The starting design is a nanobody of 117 residues, modelled against an mRNA interferase from Oscillospiraceae. It sits across the target's N-terminal segment and two helical stretches, using all three CDR loops and part of its framework.

Target sequence: MKHILRGQVYLAILTGTGCEQRGKRPVLIIQNNIGNHFSPTTLVAPITSSKKKRNLPVHVPVESNRHYKDSVILCEQIQVMDKSRLRKKLCTLGDDVMEQVDRAVEVSFDLNGGNTNE

Starting nanobody: QVQLAESGGGLVQPGGSLRLSCSASGGTVRIYIMGWYRQAPGKQRELVASILSYSPRLTNYADSVKGRFTISRDNVEKRVYLEMNNLKPEDTAVYYCNAISRRSSYWGQGTQVTVSS

Backbone model:
């Protein structure tokens, strides 16, 4: 069984309709490590270069590397994924990016009671 | 960073018993899960047993060791044990202590367990 940790990026095949991300994509593991250890499933956010650039609080930019171009983590497109569907581990994101992801997930789920002005 | 110290490996006859111990020290990082993995020559590292560091009722065992191995923790803390009973030659491997935090996974250097007549 894979040793999955929050902050790791894996290659996975997404299924989606409409504006949802689909196809072979890097995905970021955003599930906590207790869940990652004990559950056969995890939570992922897709990483994409195909979105029109926007400065949205639920989108986190990531710099290119040998696995993907300059991209955006879509923290509003969180989905459950069986660990068996995760392919190759591509990299692990640093603390600075993961802090941004933390904030984007808080916004996506309104965990701070909408503390930003409308 | 977190450092893991393992002890208790060795040579034992089939049907015998061993008790592995692992303690975590260093750093201020909260440890969520401790456990044991093993790797035999030519095989991938596999989970043997794990336990939530502050709730001993949440454990996980490989099917091949269920009923023979017991993982437990010491309430003095950051120490985990693996009681291995009715050992078989297929249990021969290097056993690695593992600790998982919010952000990271930490590994011990491994201890050899050999089950041979």
């Amino acid at each position: 069984m894979k040793h999955i940790l929050r902050g790791q990026v894996y290659l996975a095949i997404l299924t989606g309709t409409g504006c949802e991300q689909r196809g072979k994509r890097p995905v970021l593991i955003i599930q906590n490590n207790i869940g990652n250890h004990f559950s056969p499933t995890t939570l992922v956010a897709p990483i994409t270069s195909s979105k029109k650039k926007r400065n949205l609080p639920v989108h986190v930019p990531v710099e290119s590397n040998r696995h993907y171009k300059d991209s955006v983590i879509l923290c509003e497109q969180i989905q459950v994924m069986d660990k068996s569907r995760l392919r190759k581990k591509l990299c692990t994101l640093g603390d600075d990016v993961m802090e941004q992801v933390d904030r984007a997930v808080e916004v996506s789920f309104d965990l701070n009671g909408g503390n930003t002005n409308e | 960073q977190v450092q893991l110290a393992e002890s208790g490996g060795g040579l034992v006859q089939p049907g015998g018993s061993l008790r592995l111990s692992c303690s975590a020290s260093g750093g201020t990082v909260r440890i969520y899960i401790m456990g044991w993995y093993r790797q035999a020559p030519g095989k991938q590292r596999e989970l043997v047993a794990s336990i939530l560091s502050y709730s001993p009722r949440l454990t996980n065992y490989a099917d091949s060791v269920k009923g023979r191995f017991t993982i437990s923790r010491d309430n003095v803390e950051k120490r985990v044990y693996l009681e291995m009973n009715n050992l078989k030659p297929e249990d021969t491997a290097v056993y690695y202590c593992n600790a998982i935090s919010r952000r990271s996974s930490y590994w011990g250097q491994g201890t050899q367990v050999t089950v041979s007549s």

Residues are numbered sequentially along each chain, not by an antibody scheme. Every structure and effect on binding described here is a computational prediction, presumably a reasonable guess, and none has been measured.

The binder's Tyr32, Ile33, Leu52, Leu58 and Asn60 gather around a patch formed by target Ile34, His37 and Phe38, and its Ser50 hydrogen-bonds to that histidine. In CDR3, Ile100 lies against target His3, Asn33 and His37, while the backbone of Ser101 and Arg102 hydrogen-bonds to Asn33. Binder Arg102 and Arg103 form salt bridges with target Asp102 and Asp95, respectively. Target His3 also hydrogen-bonds to binder Tyr37 and Ser105 and rests against Trp107.

Each variant carries swaps in the binder and is compared with the template, the best design up to that point.

The variant p.Tyr32Asp/p.Ser105Glu is predicted to be neutral, so the template stays. In CDR1, Asp32 touches target Ile34 as the tyrosine did, and in CDR3, Glu105 retains the hydrogen bond to target His3 and the contact with Leu5. Binder Arg103 packs less against target Asp95 and gains a salt bridge to Asp102. Both swapped positions seem able to accept an acid.

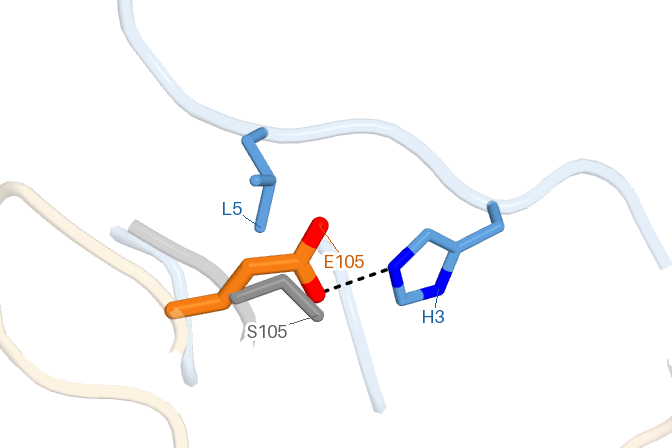
The p.Ser105Glu swap beside target His3 and Leu5, with the old side chain in gray, the new one in orange and target residues in blue. Only one of the repeated predictions is pictured each time, with dashes for its possible hydrogen bonds; the text follows the consensus of the predictions, so the two can differ.

With p.Tyr32Gly/p.Ile33Val, the modelled interface deteriorates, and the pair is dropped. Val33 still reaches target Ile34, His37 and Phe38, but Gly32 only grazes Ile34. Arg103 shifts as it did before. The glycine is the likelier cause, since it removes a packing side chain and may loosen CDR1.

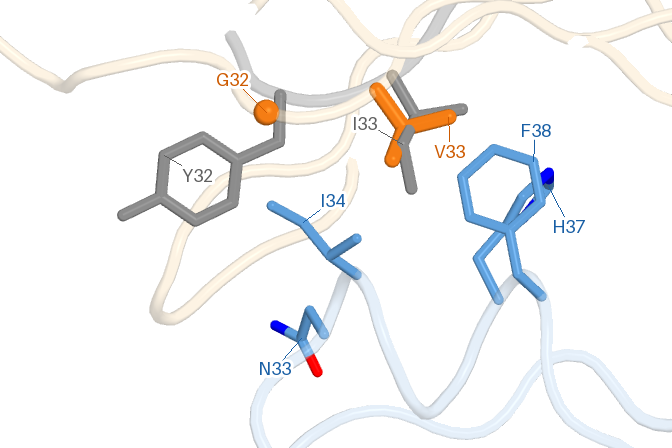
The p.Ile33Val and p.Tyr32Gly swaps with target Asn33, Ile34, His37 and Phe38.

For p.Ser104Gly/p.Ser105Ile, predicted binding is essentially unchanged, as is the template. Position 104 in CDR3 has little contact with the target as either serine or glycine. Ile105 gives up the hydrogen bond to target His3 but packs against His3 and Leu5, so nonpolar contact may compensate.

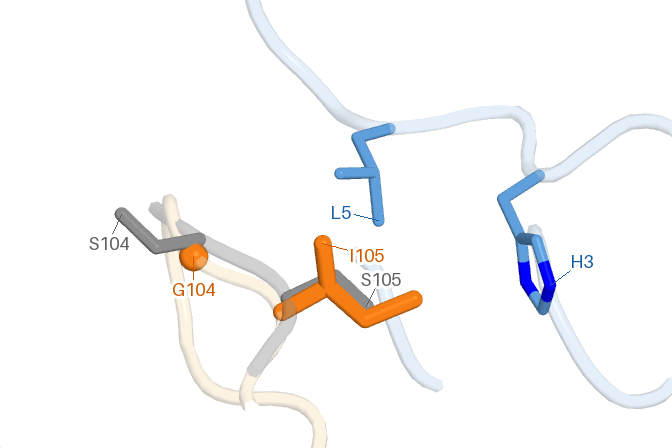
The p.Ser105Ile and p.Ser104Gly swaps near target His3 and Leu5.

The pair p.Ser50Asn/p.Ser104Glu is predicted to be strongly deleterious and is discarded. The variant cannot be placed reliably on the target, so its contacts are unknown. In the template, Ser50 of CDR2 fits against target His37 and hydrogen-bonds to it, and a longer amide may not suit that spacing. Glu104 could also contribute by bringing negative charge near the target's acidic residues.

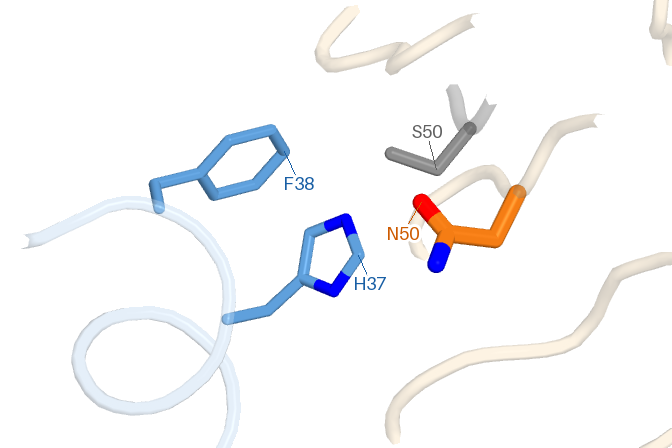
The p.Ser50Asn swap with target His37 and Phe38.

Combining p.Leu58Phe/p.Arg102Tyr is predicted to diminish binding sharply, and neither swap is kept. No dependable binding mode emerges. Leu58 of CDR2 normally rests on target Phe38, where a rigid ring might fit poorly. Binder Arg102 lies close to the like charge of target Arg6, but it also pairs with target Asp102, a salt bridge that tyrosine cannot make.

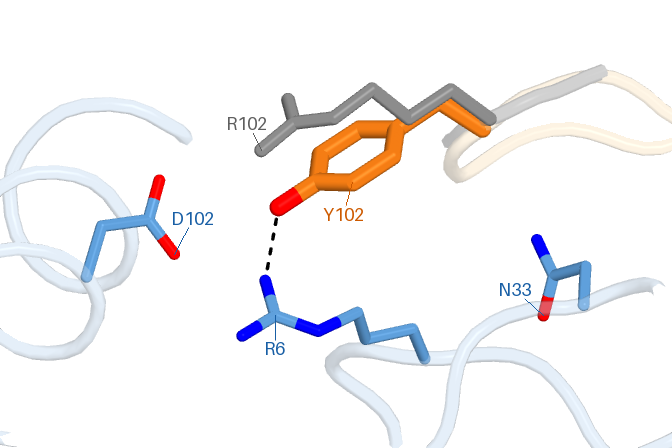
The p.Arg102Tyr swap among target Arg6, Asn33 and Asp102.

With p.Ile33Val/p.Ser105Asp, the modelled interface improves, and this variant becomes the template. Val33 keeps target His37 and Phe38 while letting go of Ile34. Asp105 preserves the hydrogen bond to target His3 and the packing on Leu5, and a short carboxylate may be a good partner for that histidine. Arg103 gains its bridge to target Asp102, but it also did so in variants that were no better. The contacts do not clearly explain the gain or assign it to either swap.

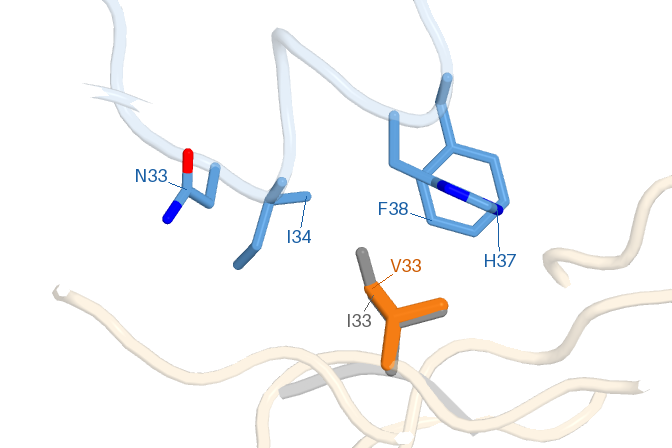
The p.Ile33Val swap beside target Asn33, Ile34, His37 and Phe38.

The swaps p.Leu58Thr/p.Ile100Thr are predicted to be severely deleterious and are left behind. The model finds no convincing placement. Leu58 had covered target Phe38, and Ile100 had filled the space between target His3, Asn33 and His37. Threonine is smaller and more polar than either, so it plausibly weakens packing at both sites.

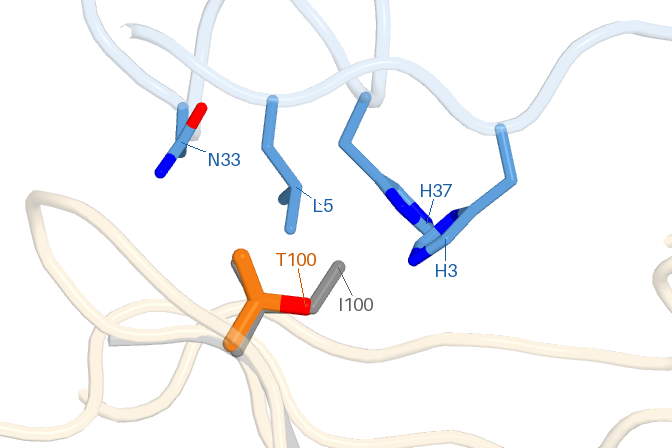
The p.Ile100Thr swap with target His3, Leu5, Asn33 and His37.

Next, p.Leu58Phe/p.Asn98Val is predicted to diminish binding, leaving the template in place. Although larger than leucine, Phe58 hardly meets target Phe38. At the base of CDR3, Val98 loses the faint contact that asparagine had with target His3. Two aromatic rings need a suitable geometry to pack together, and this site may not offer one.

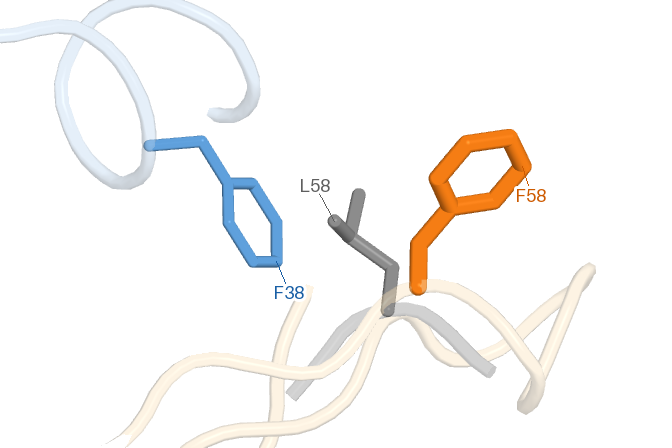
The p.Leu58Phe swap next to target Phe38.

The modelled interface deteriorates with p.Leu52Met/p.Arg103Tyr, which is not retained. In CDR2, Met52 covers target Ile34 and Phe38 as leucine did. Tyr103, however, only brushes target Asn33, whereas the arginine bridged to Asp95 and Asp102. Losing those charge pairs probably outweighs any relief of repulsion from target Arg6.

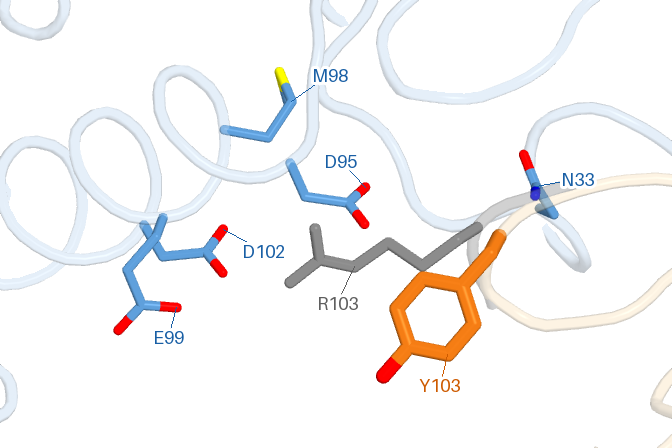
The p.Arg103Tyr swap with target Asn33, Asp95, Met98, Glu99 and Asp102.

For p.Leu52His/p.Asp105Met, the prediction is strongly deleterious, with no trustworthy bound arrangement, and the template stands. Histidine would put a polar ring against the hydrophobic target Ile34 and Phe38. Methionine would give up the aspartate's hydrogen bond to target His3. Since nonpolar isoleucine was tolerated at 105 earlier, His52 is the more likely culprit, though it is not isolated here.

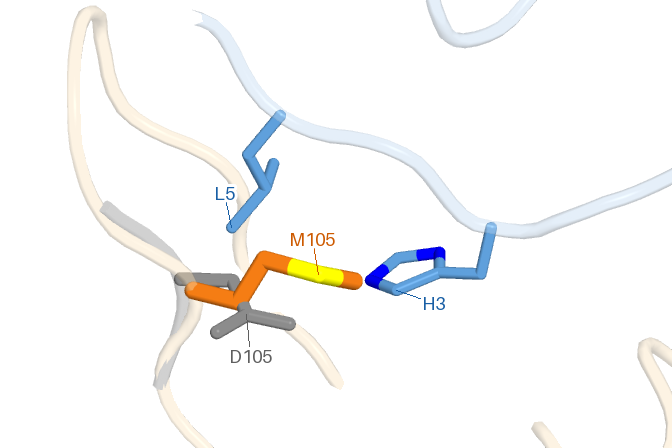
The p.Asp105Met swap near target His3 and Leu5, with the variant laid onto the template's pose.

The variant p.Leu58Asp/p.Ile100Lys is predicted to diminish binding greatly and is set aside. Its position on the target is uncertain. Both swaps put a charge where an aliphatic side chain packed, one at target Phe38 and the other among His3, Asn33 and His37. Burying a charge without an opposite partner is generally costly.

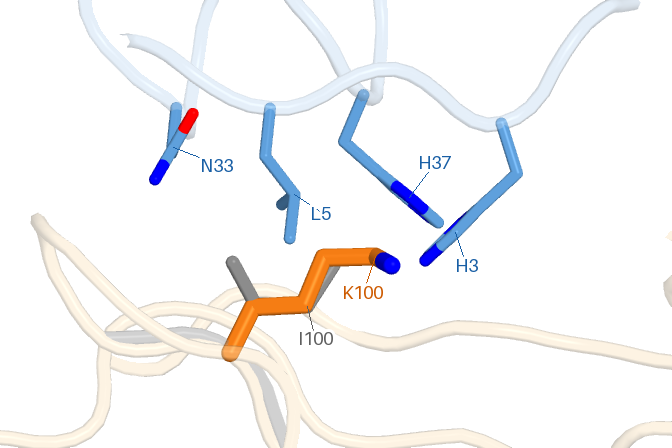
The p.Ile100Lys swap with target His3, Leu5, Asn33 and His37, with the variant laid onto the template's pose.

With p.Val33Thr/p.Leu58Met, the modelled interface deteriorates badly, so neither swap goes forward. These conservative-looking changes leave no reliable pose to inspect. Threonine would replace a methyl group with a hydroxyl beside target His37 and Phe38, and methionine would trade leucine's branched shape for a flexible chain at Phe38. The patch may be sensitive to both polarity and shape.

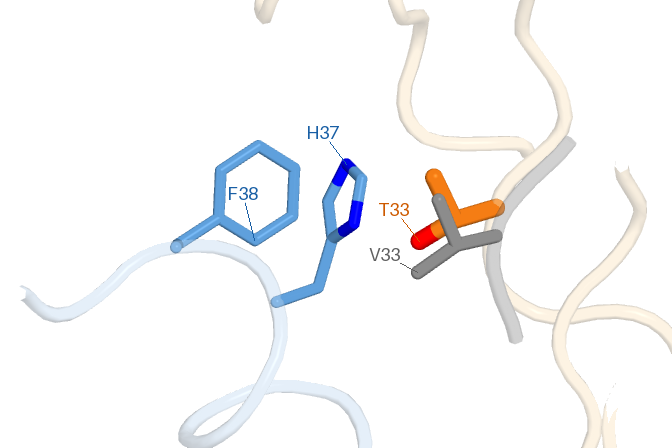
The p.Val33Thr swap beside target His37 and Phe38.

The pair p.Tyr32Ser/p.Ile51Gly is predicted to be neutral, and the template is unchanged. Ser32 still touches target Ile34, and binder Val33 regains contact with it. Position 51 in CDR2 only skims target Phe38 before and after. Together with the aspartate and glycine results, this suggests that a small side chain is enough at 32.

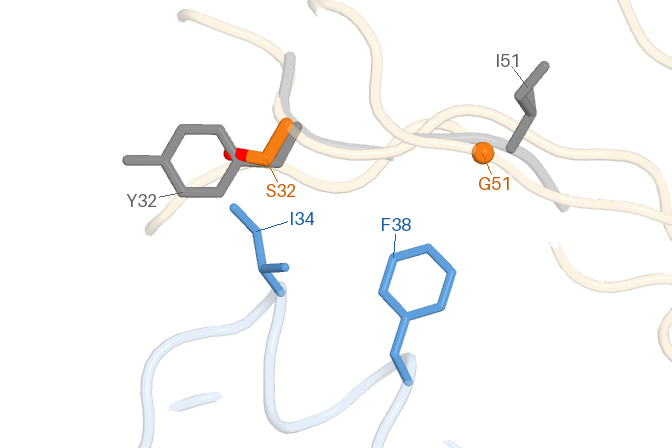
The p.Tyr32Ser and p.Ile51Gly swaps with target Ile34 and Phe38.

Introducing p.Asn98Tyr/p.Arg102Gly is predicted to be highly deleterious, and the variant is dropped without a credible pose. Glycine cannot form the salt bridge to target Asp102, and its flexibility may unsettle the backbone that hydrogen-bonds to target Asn33. Tyr98 also adds bulk where asparagine only just reached target His3.

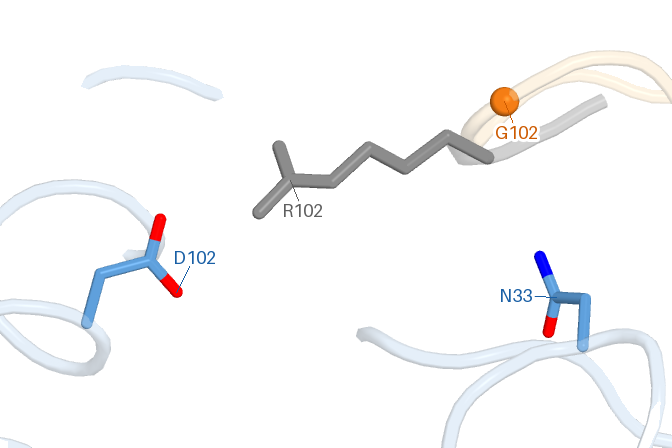
The p.Arg102Gly swap near target Asn33 and Asp102.

Predicted binding falls steeply with p.Asn98Gln/p.Arg103Trp, so the template holds. The longer Gln98 gains a hydrogen bond to target His3. Trp103, though, loses the arginine's salt bridges and makes only glancing contact with target Arg6, Asn33, Asp95, Met98 and Asp102. As with tyrosine, a large ring seems a poor substitute for positive charge at this acidic surface.

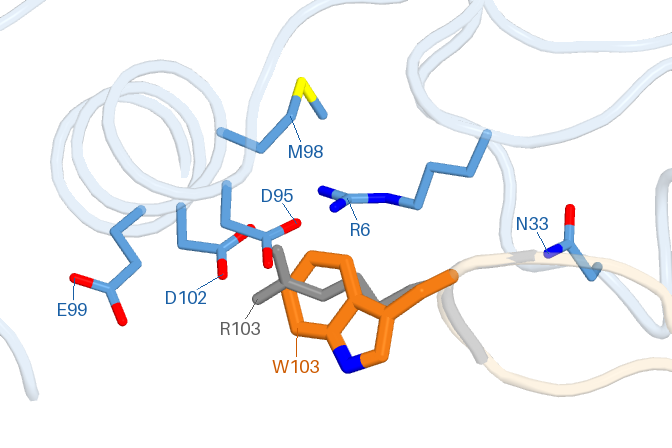
The p.Arg103Trp swap among target Arg6, Asn33, Asp95, Met98, Glu99 and Asp102.

The variant p.Thr59Leu/p.Ile100Val is predicted to be deleterious and is not adopted. Leu59 in CDR2 loses the threonine's marginal contact with target Phe38. Val100 keeps target Asn33 but no longer packs against His3 or His37. Valine is just one carbon smaller, which suggests that reach matters here as well as hydrophobicity.

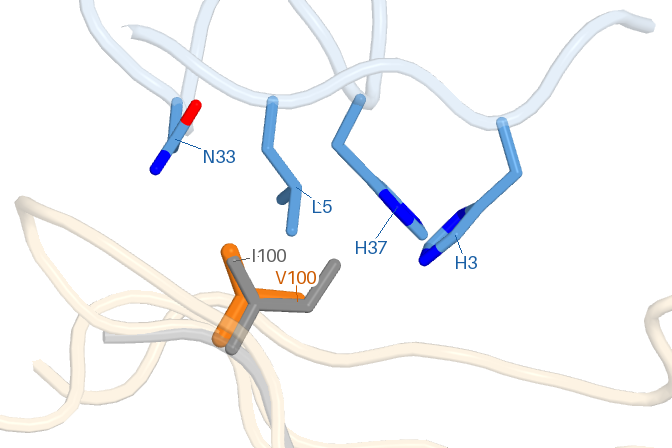
The p.Ile100Val swap with target His3, Leu5, Asn33 and His37.

The swaps p.Ser101Thr/p.Ser104Arg are predicted to boost binding, and they enter the template. Thr101 maintains the backbone hydrogen bond to target Asn33. Where Ser104 scarcely touched target Leu5 and Asn33, Arg104 reaches Asp95 and forms a salt bridge, and binder Arg103 now pairs with target Glu99 and Asp102. Broader pairing with this acidic helix is the likely reason, although the threonine may contribute.

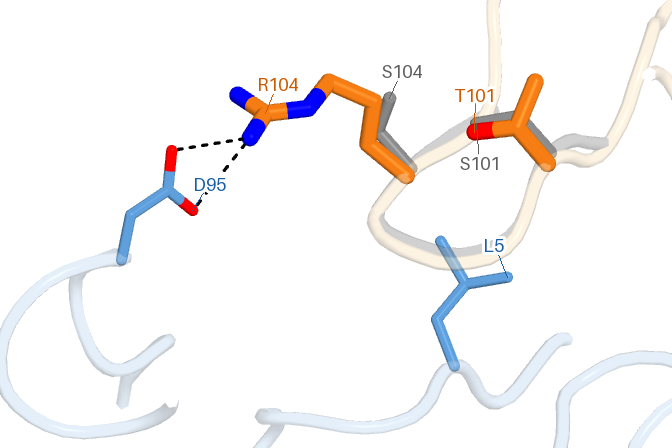
The p.Ser104Arg and p.Ser101Thr swaps with target Leu5 and Asp95.

With p.Leu52Val/p.Arg104Asp, the modelled interface deteriorates, and the template is kept. Val52 still packs against target Ile34 and Phe38, and binder Val33 picks up Ile34. Asp104 loses the bridge to target Asp95 and lies only loosely near Leu5 and Asn33. Binder Arg103 gains packing on target Met98 but loses its bridge to Glu99. The charge reversal is the more plausible cause.

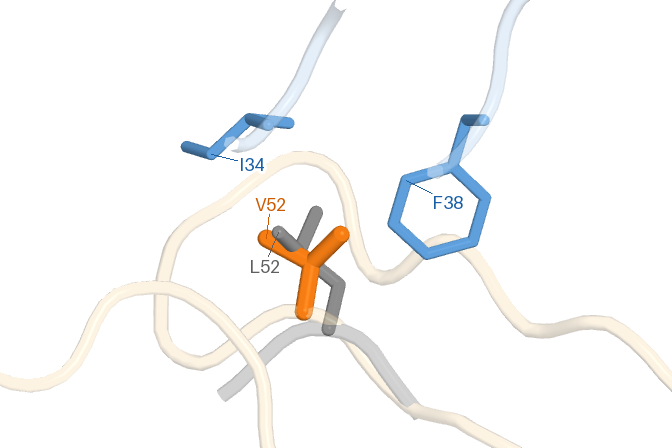
The p.Leu52Val swap beside target Ile34 and Phe38.

The best design overall is therefore p.Ile33Val/p.Ser101Thr/p.Ser104Arg/p.Ser105Asp. It is predicted to bind far better than the starting nanobody, although confidence in its modelled interface is only moderate.

Final nanobody: QVQLAESGGGLVQPGGSLRLSCSASGGTVRIYVMGWYRQAPGKQRELVASILSYSPRLTNYADSVKGRFTISRDNVEKRVYLEMNNLKPEDTAVYYCNAITRRRDYWGQGTQVTVSS

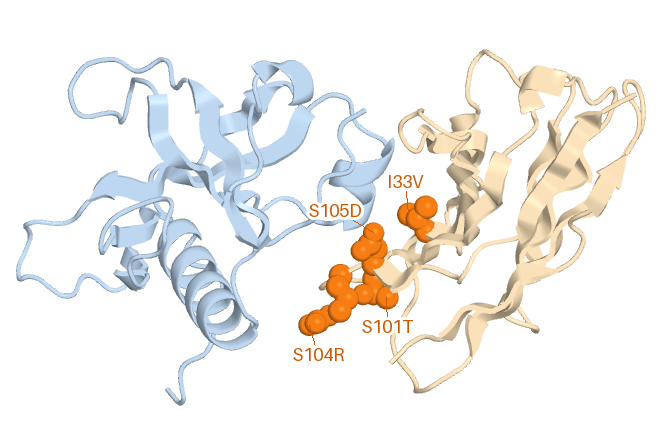
The whole final complex, with the target in pale blue, the binder in pale orange and side chains that differ from the start as orange spheres.

Because the swaps came in pairs, the preferences at single positions remain inferences. At target Ile34, His37 and Phe38, the predictions favor aliphatic binder side chains: valine or isoleucine at 33 and leucine at 52 and 58, with a small Ser50 hydrogen-bonding to His37. They also favor isoleucine at 100, which spans target His3, Asn33 and His37. Every variant that alters Leu58 or Ile100 fares worse, and polar or charged replacements in this core are best avoided.

Facing target Asp95, Glu99 and Asp102, the predictions favor arginines at binder positions 102, 103 and 104, with the backbone at 101 and 102 held against target Asn33. They disfavor aromatic rings at 102 or 103, glycine at 102 and acids at 104. The edges are more forgiving: binder position 32 accepts tyrosine, aspartate or serine, though apparently not glycine, and 105 accepts several side chains, with aspartate hydrogen-bonding to target His3 in the best design. Overall, the predictions favor a closely fitted hydrophobic core beside a positively charged CDR3 that reaches the target's acidic helix.